Scientist: The target is GDP-mannose 4,6-dehydratase from a Chloroflexota bacterium: MTEKFLVTGGAGFTGSHLCEKLVHNGHHVVAIDDLSTGRLENIQHLRPLPNFQFVRETITNLQVLDHLTSEADIVVHR

The starting antibody Fv, numbered sequentially along its heavy (H:) and light (L:) chains, is: VH: DVQLQESGPSLVKPSQTLSLTCSVTGDSVNSFMWSWIRKFPGNRLEYMGYVSFLGLTDYNPSLKSRISITRDTSKNQYYLDLNSVTTEDTATYYCANDDKGYWGQGTLVTVSA VL: DIVLTQSPATLSVTPGNSVSLSCRASQSINKYLHWYQQKSHESPRLLIKYASTLESGIPSRFRGRGRGTRFRLSINSVETEDFGMYFCQQAHEQLRTFGGGTKLEIK

Predicted complex (target, then binder):
């Protein structure tokens, strides 16, 4: 079953590993991370994939976060 | 079997908005990434932008002030709006899920007075 | 912005001979480069993903190689159906870009 995930902190250590697992299981994943502590290289190998998207944004931007959460099936906070 | 089909006008006047529809069958516009790509008369390809799952978009910077890509998941369609066209926008327009190798047949749009 | 520079712009070849097409990126894109073929009056056809992975149904005479900023597409023993345009595309960034293309034509 394919789900659409939003992973906050998705460029962090644990978040990026979760993103990788979800993508490889066939899910659609948006990682949102402002890169304050997360690192782009943790997800760079996922960015070319059509079921993965990275959004560089703070989770305090409620306009972007509200849009993404309204569209996602599952939200995971890291 | 995934199929994409472009539809819209073949002739648009300068300064008007070019509007195209891509109808998708065999896959959902609510999954993956769906792009608009155009081929100019000199055989140059230009990636115009995409809309992806969760409705995320990004656009070629050279077009960013003029382009909008939207979708309608209930109709399984996505759209291109290109504002303020000039004759330099004359091209064959493709809708595509290019990462998966799915392309429409292309539609020639001529911008002429 | 990642700029892809393809060379040569035009390549003339007699069928049966082999050719090699170049694509150079303005910055490292690792292996995230795809190759497309576009014949006259057809939509682009995906040949190779990730620099070297041949797509299903593409003849083995096509081979891609490269990493970083320099990439090549080789065609062993060119056949008459191979003539047309060839484009590289970077997939390192979510917003893809294409190179300027190489026209492969009969000599």
């Amino acid at each position: 079953m394919t789900e659409k995930f939003l992973v906050t902190g998705g460029a962090g250590f644990t978040g990026s590993h979760l993103c990788e697992k979800l993508v490889h299981n066939g899910h659609h994943v948006v990682a949102i991370d402002d890169l304050s502590t997360g690192r782009l290289e943790n997800i760079q190998h996922l960015r070319p994939l059509p079921n993965f998207q990275f959004v560089r944004e703070t989770i305090t931007n409620l306009q972007v976060l509200d849009h993404l959460t309204s569209e996602a099936d599952i939200v995971v906070h890291r | 079997d995934v199929q994409l089909q472009e539809s819209g006008p073949s002739l648009v006047k300068p300064s008007q908005t070019l509007s195209l529809t891509c109808s998708v069958t065999g896959d959902s516009v609510n999954s993956f990434m769906w792009s608009w790509i155009r081929k100019f008369p000199g055989n140059r390809l230009e990636y115009m932008g995409y809309v992806s799952f969760l409705g995320l978009t990004d656009y070629n910077p050279s077009l960013k002030s003029r382009i909008s890509i939207t979708r309608d998941t209930s109709k399984n369609q996505y759209y291109l709006d290109l504002n303020s066209v000039t004759t330099e926008d004359t091209a064959t327009y493709y809708c595509a899920n290019d990462d998966k190798g799915y392309w429409g047949q292309g539609t020639l749009v001529t911008v002429s007075a | 912005d990642i700029v892809l520079t393809q060379s040569p712009a035009t390549l003339s070849v007699t069928p049966g001979n082999s050719v090699s097409l170049s694509c150079r990126a303005s910055q490292s894109i690792n292996k995230y480069l795809h190759w497309y073929q576009q014949k006259s009056h057809e939509s682009p056809r995906l040949l190779i993903k990730y620099a070297s992975t041949l797509e299903s149904g593409i003849p083995s005479r096509f081979r891609g190689r490269g990493r970083g900023t320099r990439f090549r597409l080789s065609i062993n023993s060119v056949e008459t159906e191979d003539f047309g345009m060839y484009f590289c595309q970077q997939a390192h960034e979510q917003l893809r870009t294409f190179g300027g293309g190489t026209k492969l034509e009969i000599k």

Colleague: All the structures and binding outcomes here are computed, not measured.

Scientist: What happens with H:Ser31His and L:Gln94Lys together? The serine rests against target His28, while the glutamine contacts target Gln53 and Phe54, hydrogen-bonding to the latter's backbone.

Colleague: Predicted binding is improved, and this becomes the current lead. H:His31 touches Thr2 as well as His28, and L:Lys94 hydrogen-bonds to the backbone of Arg47, Leu49 and Phe52. An ammonium group suits a cluster of carbonyl oxygens, though either substitution could account for the gain.

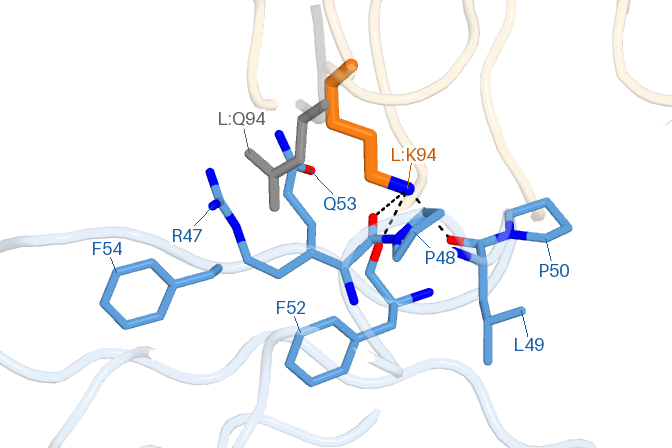
L:Gln94Lys beside target Arg47, Leu49, Phe52 and Phe54, with the old side chain gray, the new one orange and the target blue. Here and below, any dashes link polar atoms that lie close in one sampled model; the text counts only contacts that most of the models share.

Scientist: How about H:Ser52Thr with L:Tyr32Arg? The serine hydrogen-bonds to target Gln53, and the tyrosine lies against target Pro48.

Colleague: The pair scores far below the current lead. H:Thr52 keeps its bond, but H:Tyr50 loses its own to Gln53, and L:Arg32 only grazes His45 and Pro48. Both the added methyl and the missing ring are plausible causes.

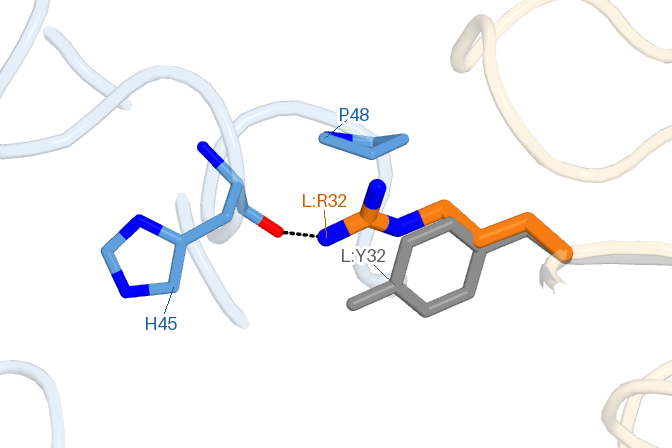
L:Tyr32Arg near target His45 and Pro48, with the old binder overlaid on the new pose.

Scientist: And H:Leu54Tyr? That CDR-H2 leucine nestles among target Lys4, Val30, Leu68, Glu71 and Ala72, and its backbone bonds to His67.

Colleague: Predicted binding is essentially unchanged, so the leucine stays. Tyrosine keeps those contacts and adds hydrogen bonds to the backbone of Phe5 and Leu6. The cost of burying its hydroxyl may cancel their benefit.

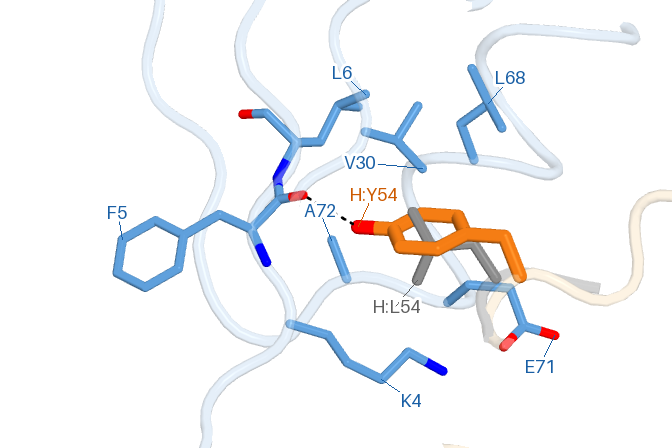
H:Leu54Tyr among target Lys4, Phe5, Leu6, Val30 and Leu68.

Scientist: In CDR-H1, H:Asn30 hydrogen-bonds to target Lys4. What does H:Asn30Ser do?

Colleague: Computed binding goes up, making this the current lead. H:Ser30 bonds to Lys4 through its backbone, and H:His31 shifts from Thr2 to Lys4. The smaller residue may let the loop settle better, although some neighboring contacts are lost.

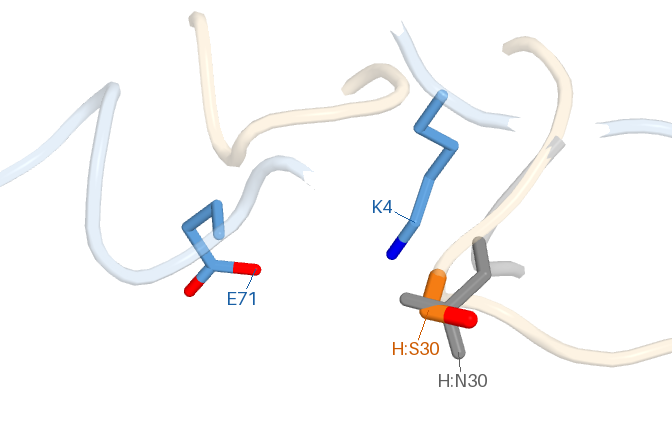
H:Asn30Ser near target Lys4 and Glu71.

Scientist: What about H:Tyr50Lys, replacing a hydrogen-bond partner of target Gln53?

Colleague: It is strongly disfavored by the calculation. The lysine finds no stable partner, and although H:Asp58 picks up a bond to Gln53, H:Ser30 and H:His31 lose Lys4. The rigid ring probably positions its hydroxyl in a way a flexible chain cannot imitate.

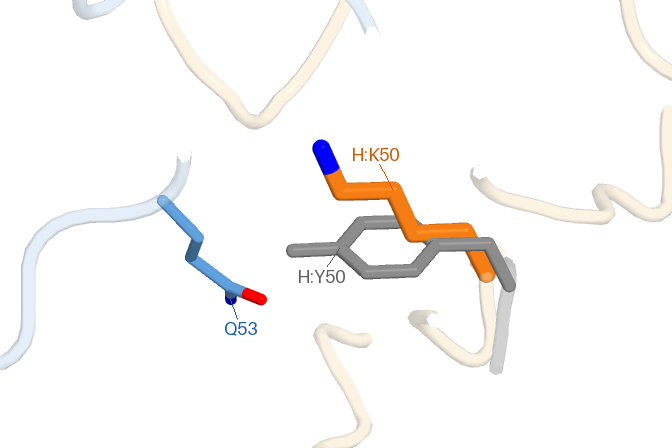
H:Tyr50Lys beside target Gln53.

Scientist: H:Ser52 also bonds to that glutamine. How does H:Ser52Asp fare?

Colleague: Predicted binding is sharply reduced. Aspartate still bonds to Gln53, but the H:Tyr50 bond disappears, as it does in the threonine design, and CDR-H1 contacts with Lys4 are lost. I infer that this spot has little room for more than serine.

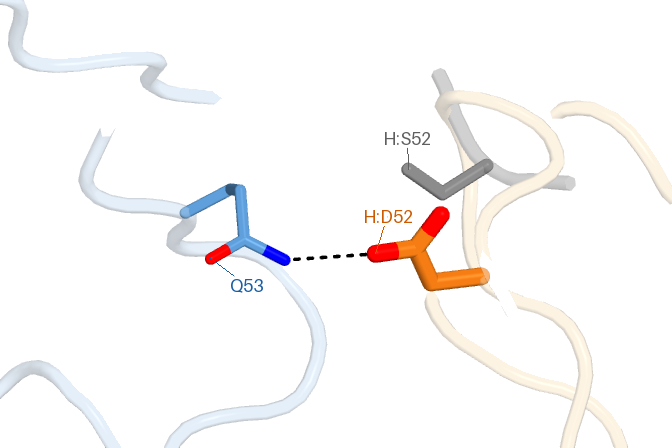
H:Ser52Asp beside target Gln53.

Scientist: Suppose we combine H:Phe32Asp and L:Tyr32His. Those rings lean on target His28 and Pro48, respectively.

Colleague: That design scores below the current lead. H:Asp32 hydrogen-bonds to His28 through both side chain and backbone, while L:His32 still meets Pro48. The new bonds may not repay the lost aromatic surface, but the two effects cannot be separated.

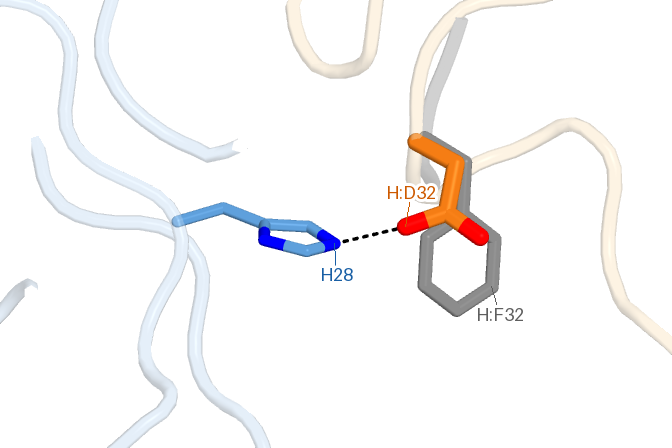
H:Phe32Asp next to target His28.

Scientist: What of H:Phe53Thr with H:Leu54Asp? The phenylalanine covers target His28, Val29, Val30, Asn51 and Phe52, and the leucine occupies the pocket by Val30 and Leu68.

Colleague: Computed binding drops steeply, and the model cannot place the antibody reliably. There are no trustworthy new contacts to read, but making both hydrophobic residues small and polar probably removes the interface's anchor.

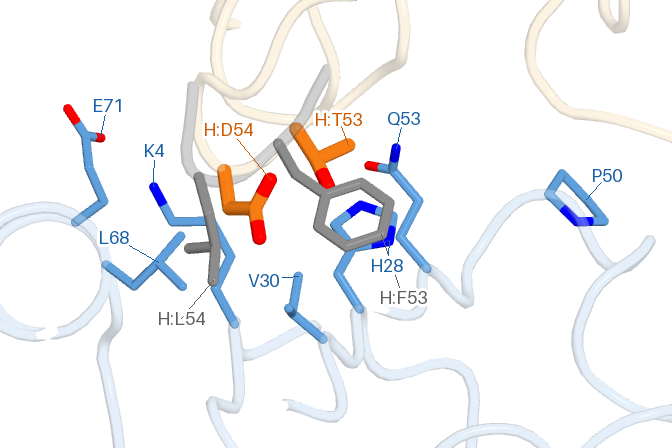
H:Phe53Thr and H:Leu54Asp overlaid on the earlier pose, near target His28, Val30 and Leu68.

Scientist: In CDR-H3, H:Asp99 only brushes target Pro50. What comes of H:Asp99Trp?

Colleague: The calculation disfavors it. Tryptophan does settle against Pro50, but H:Ser30 and H:His31 lose Lys4, and H:Leu56 loses Val55. Its bulk may nudge the antibody away from contacts elsewhere.

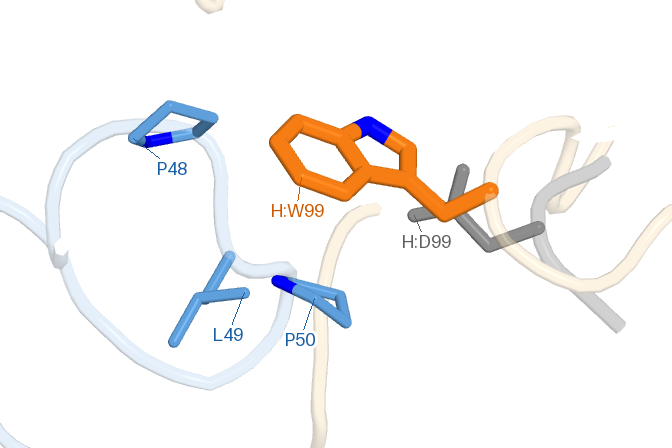
H:Asp99Trp near target Pro48, Leu49 and Pro50.

Scientist: And H:Leu54Ile plus L:Tyr50Leu? The leucine sits in its pocket, while this light-chain tyrosine just skims target Pro50.

Colleague: They score well below the current lead, by a large margin. H:Ile54 loses Lys4, Leu68 and Ala72, L:Leu50 has no lasting contact, and H:Tyr50 and H:Ser52 both release Gln53. Branching close to the backbone may fit the pocket poorly, though the light-chain substitution could contribute.

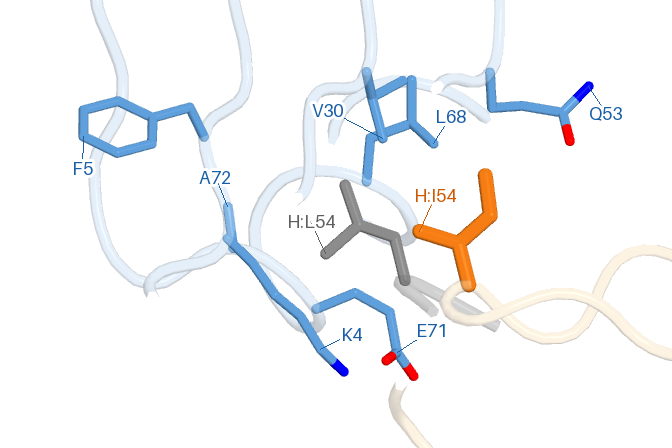
H:Leu54Ile among target Lys4, Val30, Gln53 and Leu68.

Scientist: What does L:Lys94Arg do? The lysine bonds to the backbone of target Arg47, Leu49 and Phe52 and touches Gln53.

Colleague: Predicted binding is reduced. Arginine keeps the charge and the other contacts but misses Arg47. Its broad, flat tip seems to match these carbonyls less well than lysine's compact one.

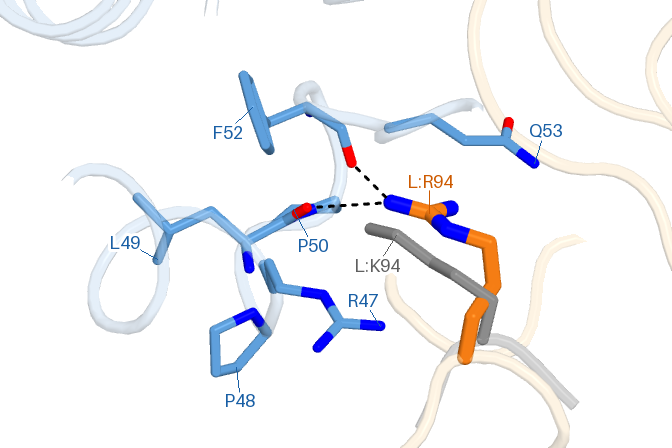
L:Lys94Arg beside target Arg47, Leu49, Phe52 and Gln53.

Scientist: Back at the pocket by target Val30 and Leu68, how does H:Leu54Thr compare?

Colleague: Computed binding goes down heavily. Threonine keeps Val30 and Leu68 and bonds to Gln53, but gives up Lys4, Glu71 and Ala72, while H:Tyr50 loses its Gln53 bond. Branched like isoleucine and shorter still, it probably leaves the pocket underfilled.

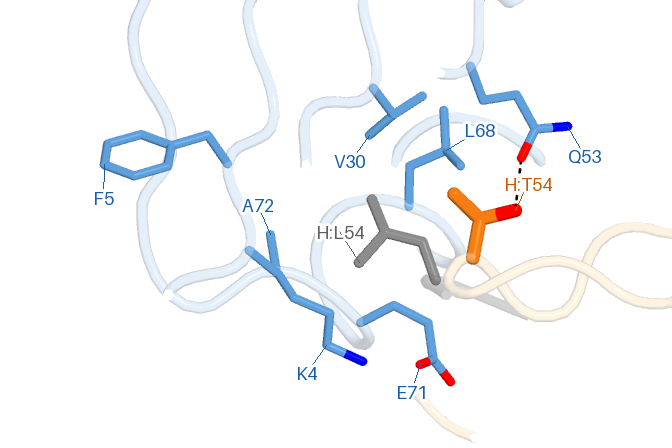
H:Leu54Thr among target Val30, Gln53, Leu68 and Glu71.

Scientist: Take H:His31Leu with H:Leu56Gln. The histidine contacts target Lys4 and His28, and the leucine spans Val30, Gln53, Val55 and Leu68.

Colleague: The calculation strongly disfavors the pair. H:Leu31 keeps the histidine's partners, whereas H:Gln56 trades its packing for a hydrogen bond to Gln53. Uncovering that hydrophobic patch is the likelier problem, although neither substitution appears alone.

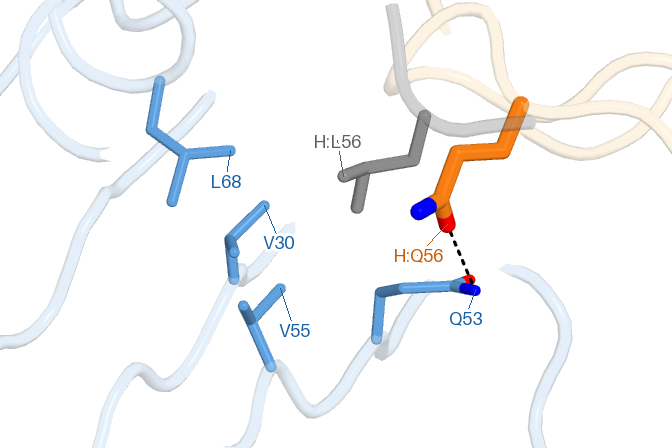
H:Leu56Gln near target Val30, Gln53, Val55 and Leu68.

Scientist: How about H:Phe53Leu with H:Gly55Asp? The ring lies across target His28 through Val30, Asn51 and Phe52, and the glycine hardly reaches His67.

Colleague: Predicted binding is greatly reduced, with no dependable placement of the antibody. Leucine may offer too little flat surface, or the loop may need glycine's backbone freedom.

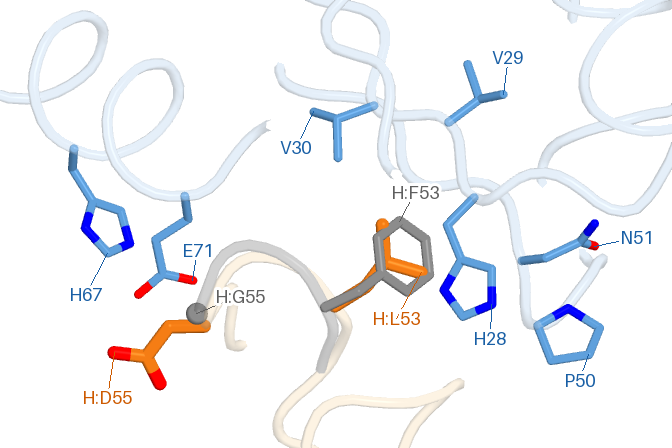
H:Phe53Leu and H:Gly55Asp near target His28, Val30, Asn51 and His67.

Scientist: And H:Phe53Arg by itself, on that same surface around target Val29 and Phe52?

Colleague: It scores far below the current lead, and the docking is again uncertain. Here the loss belongs to position 53 alone. Taken with the threonine and leucine designs, it suggests that this surface needs an aromatic ring.

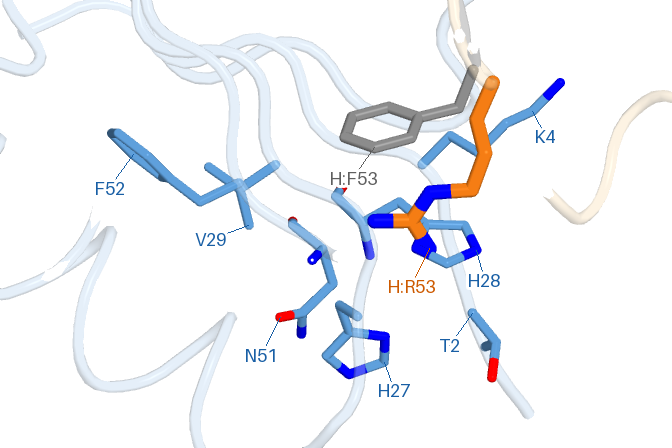
H:Phe53Arg overlaid on the earlier pose, near target His28, Val29, Asn51 and Phe52.

Scientist: What about H:Phe32Tyr with H:Leu56Met? The phenylalanine touches target His28, and the leucine meets Val30, Gln53, Val55 and Leu68.

Colleague: Computed binding falls a long way. H:Tyr32 still touches His28, and H:Met56 loses only Leu68. That contact may matter, but so small a difference hardly explains the size of the drop.

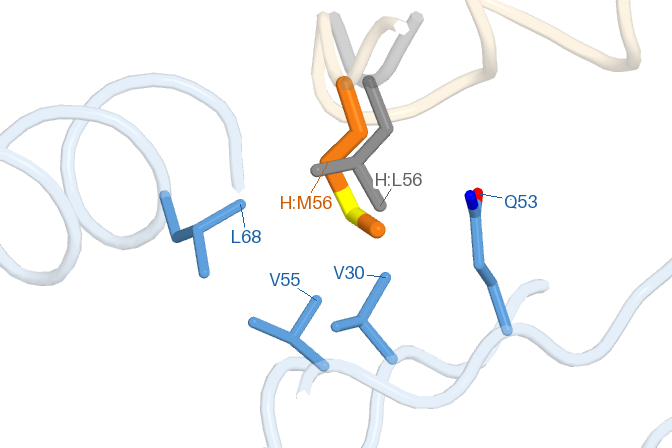
H:Leu56Met near target Val30, Gln53, Val55 and Leu68.

Scientist: And H:Leu54Phe, where the leucine touches target Lys4, Val30, Leu68, Glu71 and Ala72?

Colleague: It is favored by the calculation and becomes the current lead. The ring keeps those partners and extends to Phe5 and Leu6. H:Phe53 gains a backbone bond to Lys4, although H:Leu56 loses Val30 and Val55. Phenylalanine probably fills the pocket without tyrosine's cost of burying a hydroxyl, though the tyrosine design predates H:Asn30Ser.

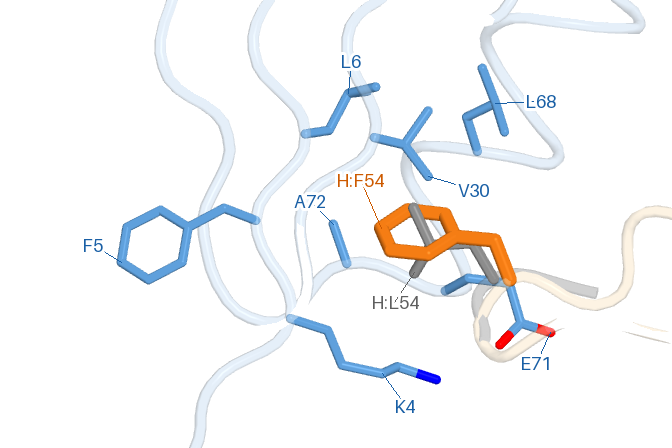
H:Leu54Phe among target Lys4, Phe5, Leu6, Val30 and Leu68.

Scientist: Which design is best overall?

Colleague: The one carrying H:Asn30Ser, H:Ser31His, H:Leu54Phe and L:Gln94Lys. Its modelled interface is confident, and its predicted binding is far above the starting antibody's. Its sequence is: VH: DVQLQESGPSLVKPSQTLSLTCSVTGDSVSHFMWSWIRKFPGNRLEYMGYVSFFGLTDYNPSLKSRISITRDTSKNQYYLDLNSVTTEDTATYYCANDDKGYWGQGTLVTVSA VL: DIVLTQSPATLSVTPGNSVSLSCRASQSINKYLHWYQQKSHESPRLLIKYASTLESGIPSRFRGRGRGTRFRLSINSVETEDFGMYFCQQAHEKLRTFGGGTKLEIK

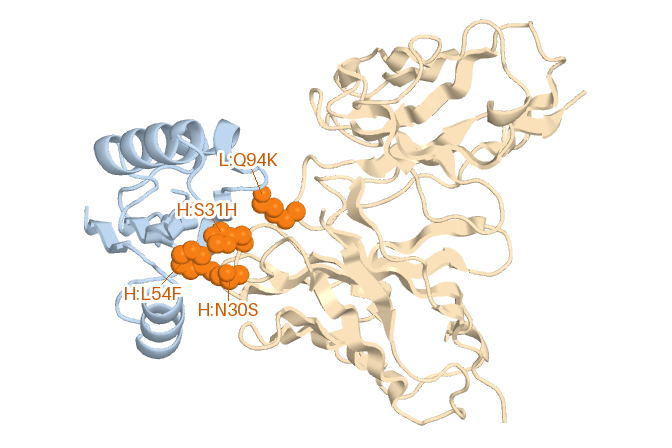
The whole complex, with the target pale blue, the binder pale orange and side chains that differ from the start as orange spheres.

Scientist: So what does this target want from a binder?

Colleague: The predictions favor a hydrophobic CDR-H2 anchor, with H:Phe53 across target His28, Val29, Asn51 and Phe52, and H:Phe54 deep in the pocket by Phe5, Leu6, Val30 and Leu68. H:Leu56 seems worth keeping beside them, though it only changes in pairs.

Around that core, they favor H:Tyr50 and a small H:Ser52 both bonding to Gln53, serine at H:30 by Lys4, and lysine at L:94 against the backbone of Arg47, Leu49 and Phe52. The best design also has rings at H:31 and H:32 against His28, and at L:32 against Pro48.

They argue against replacing the ring at H:53, putting short or beta-branched side chains at H:54, introducing charge at H:50 or H:52, and placing tryptophan at H:99. On this surface, a new hydrogen bond appears to be a poor trade for well-fitted hydrophobic packing.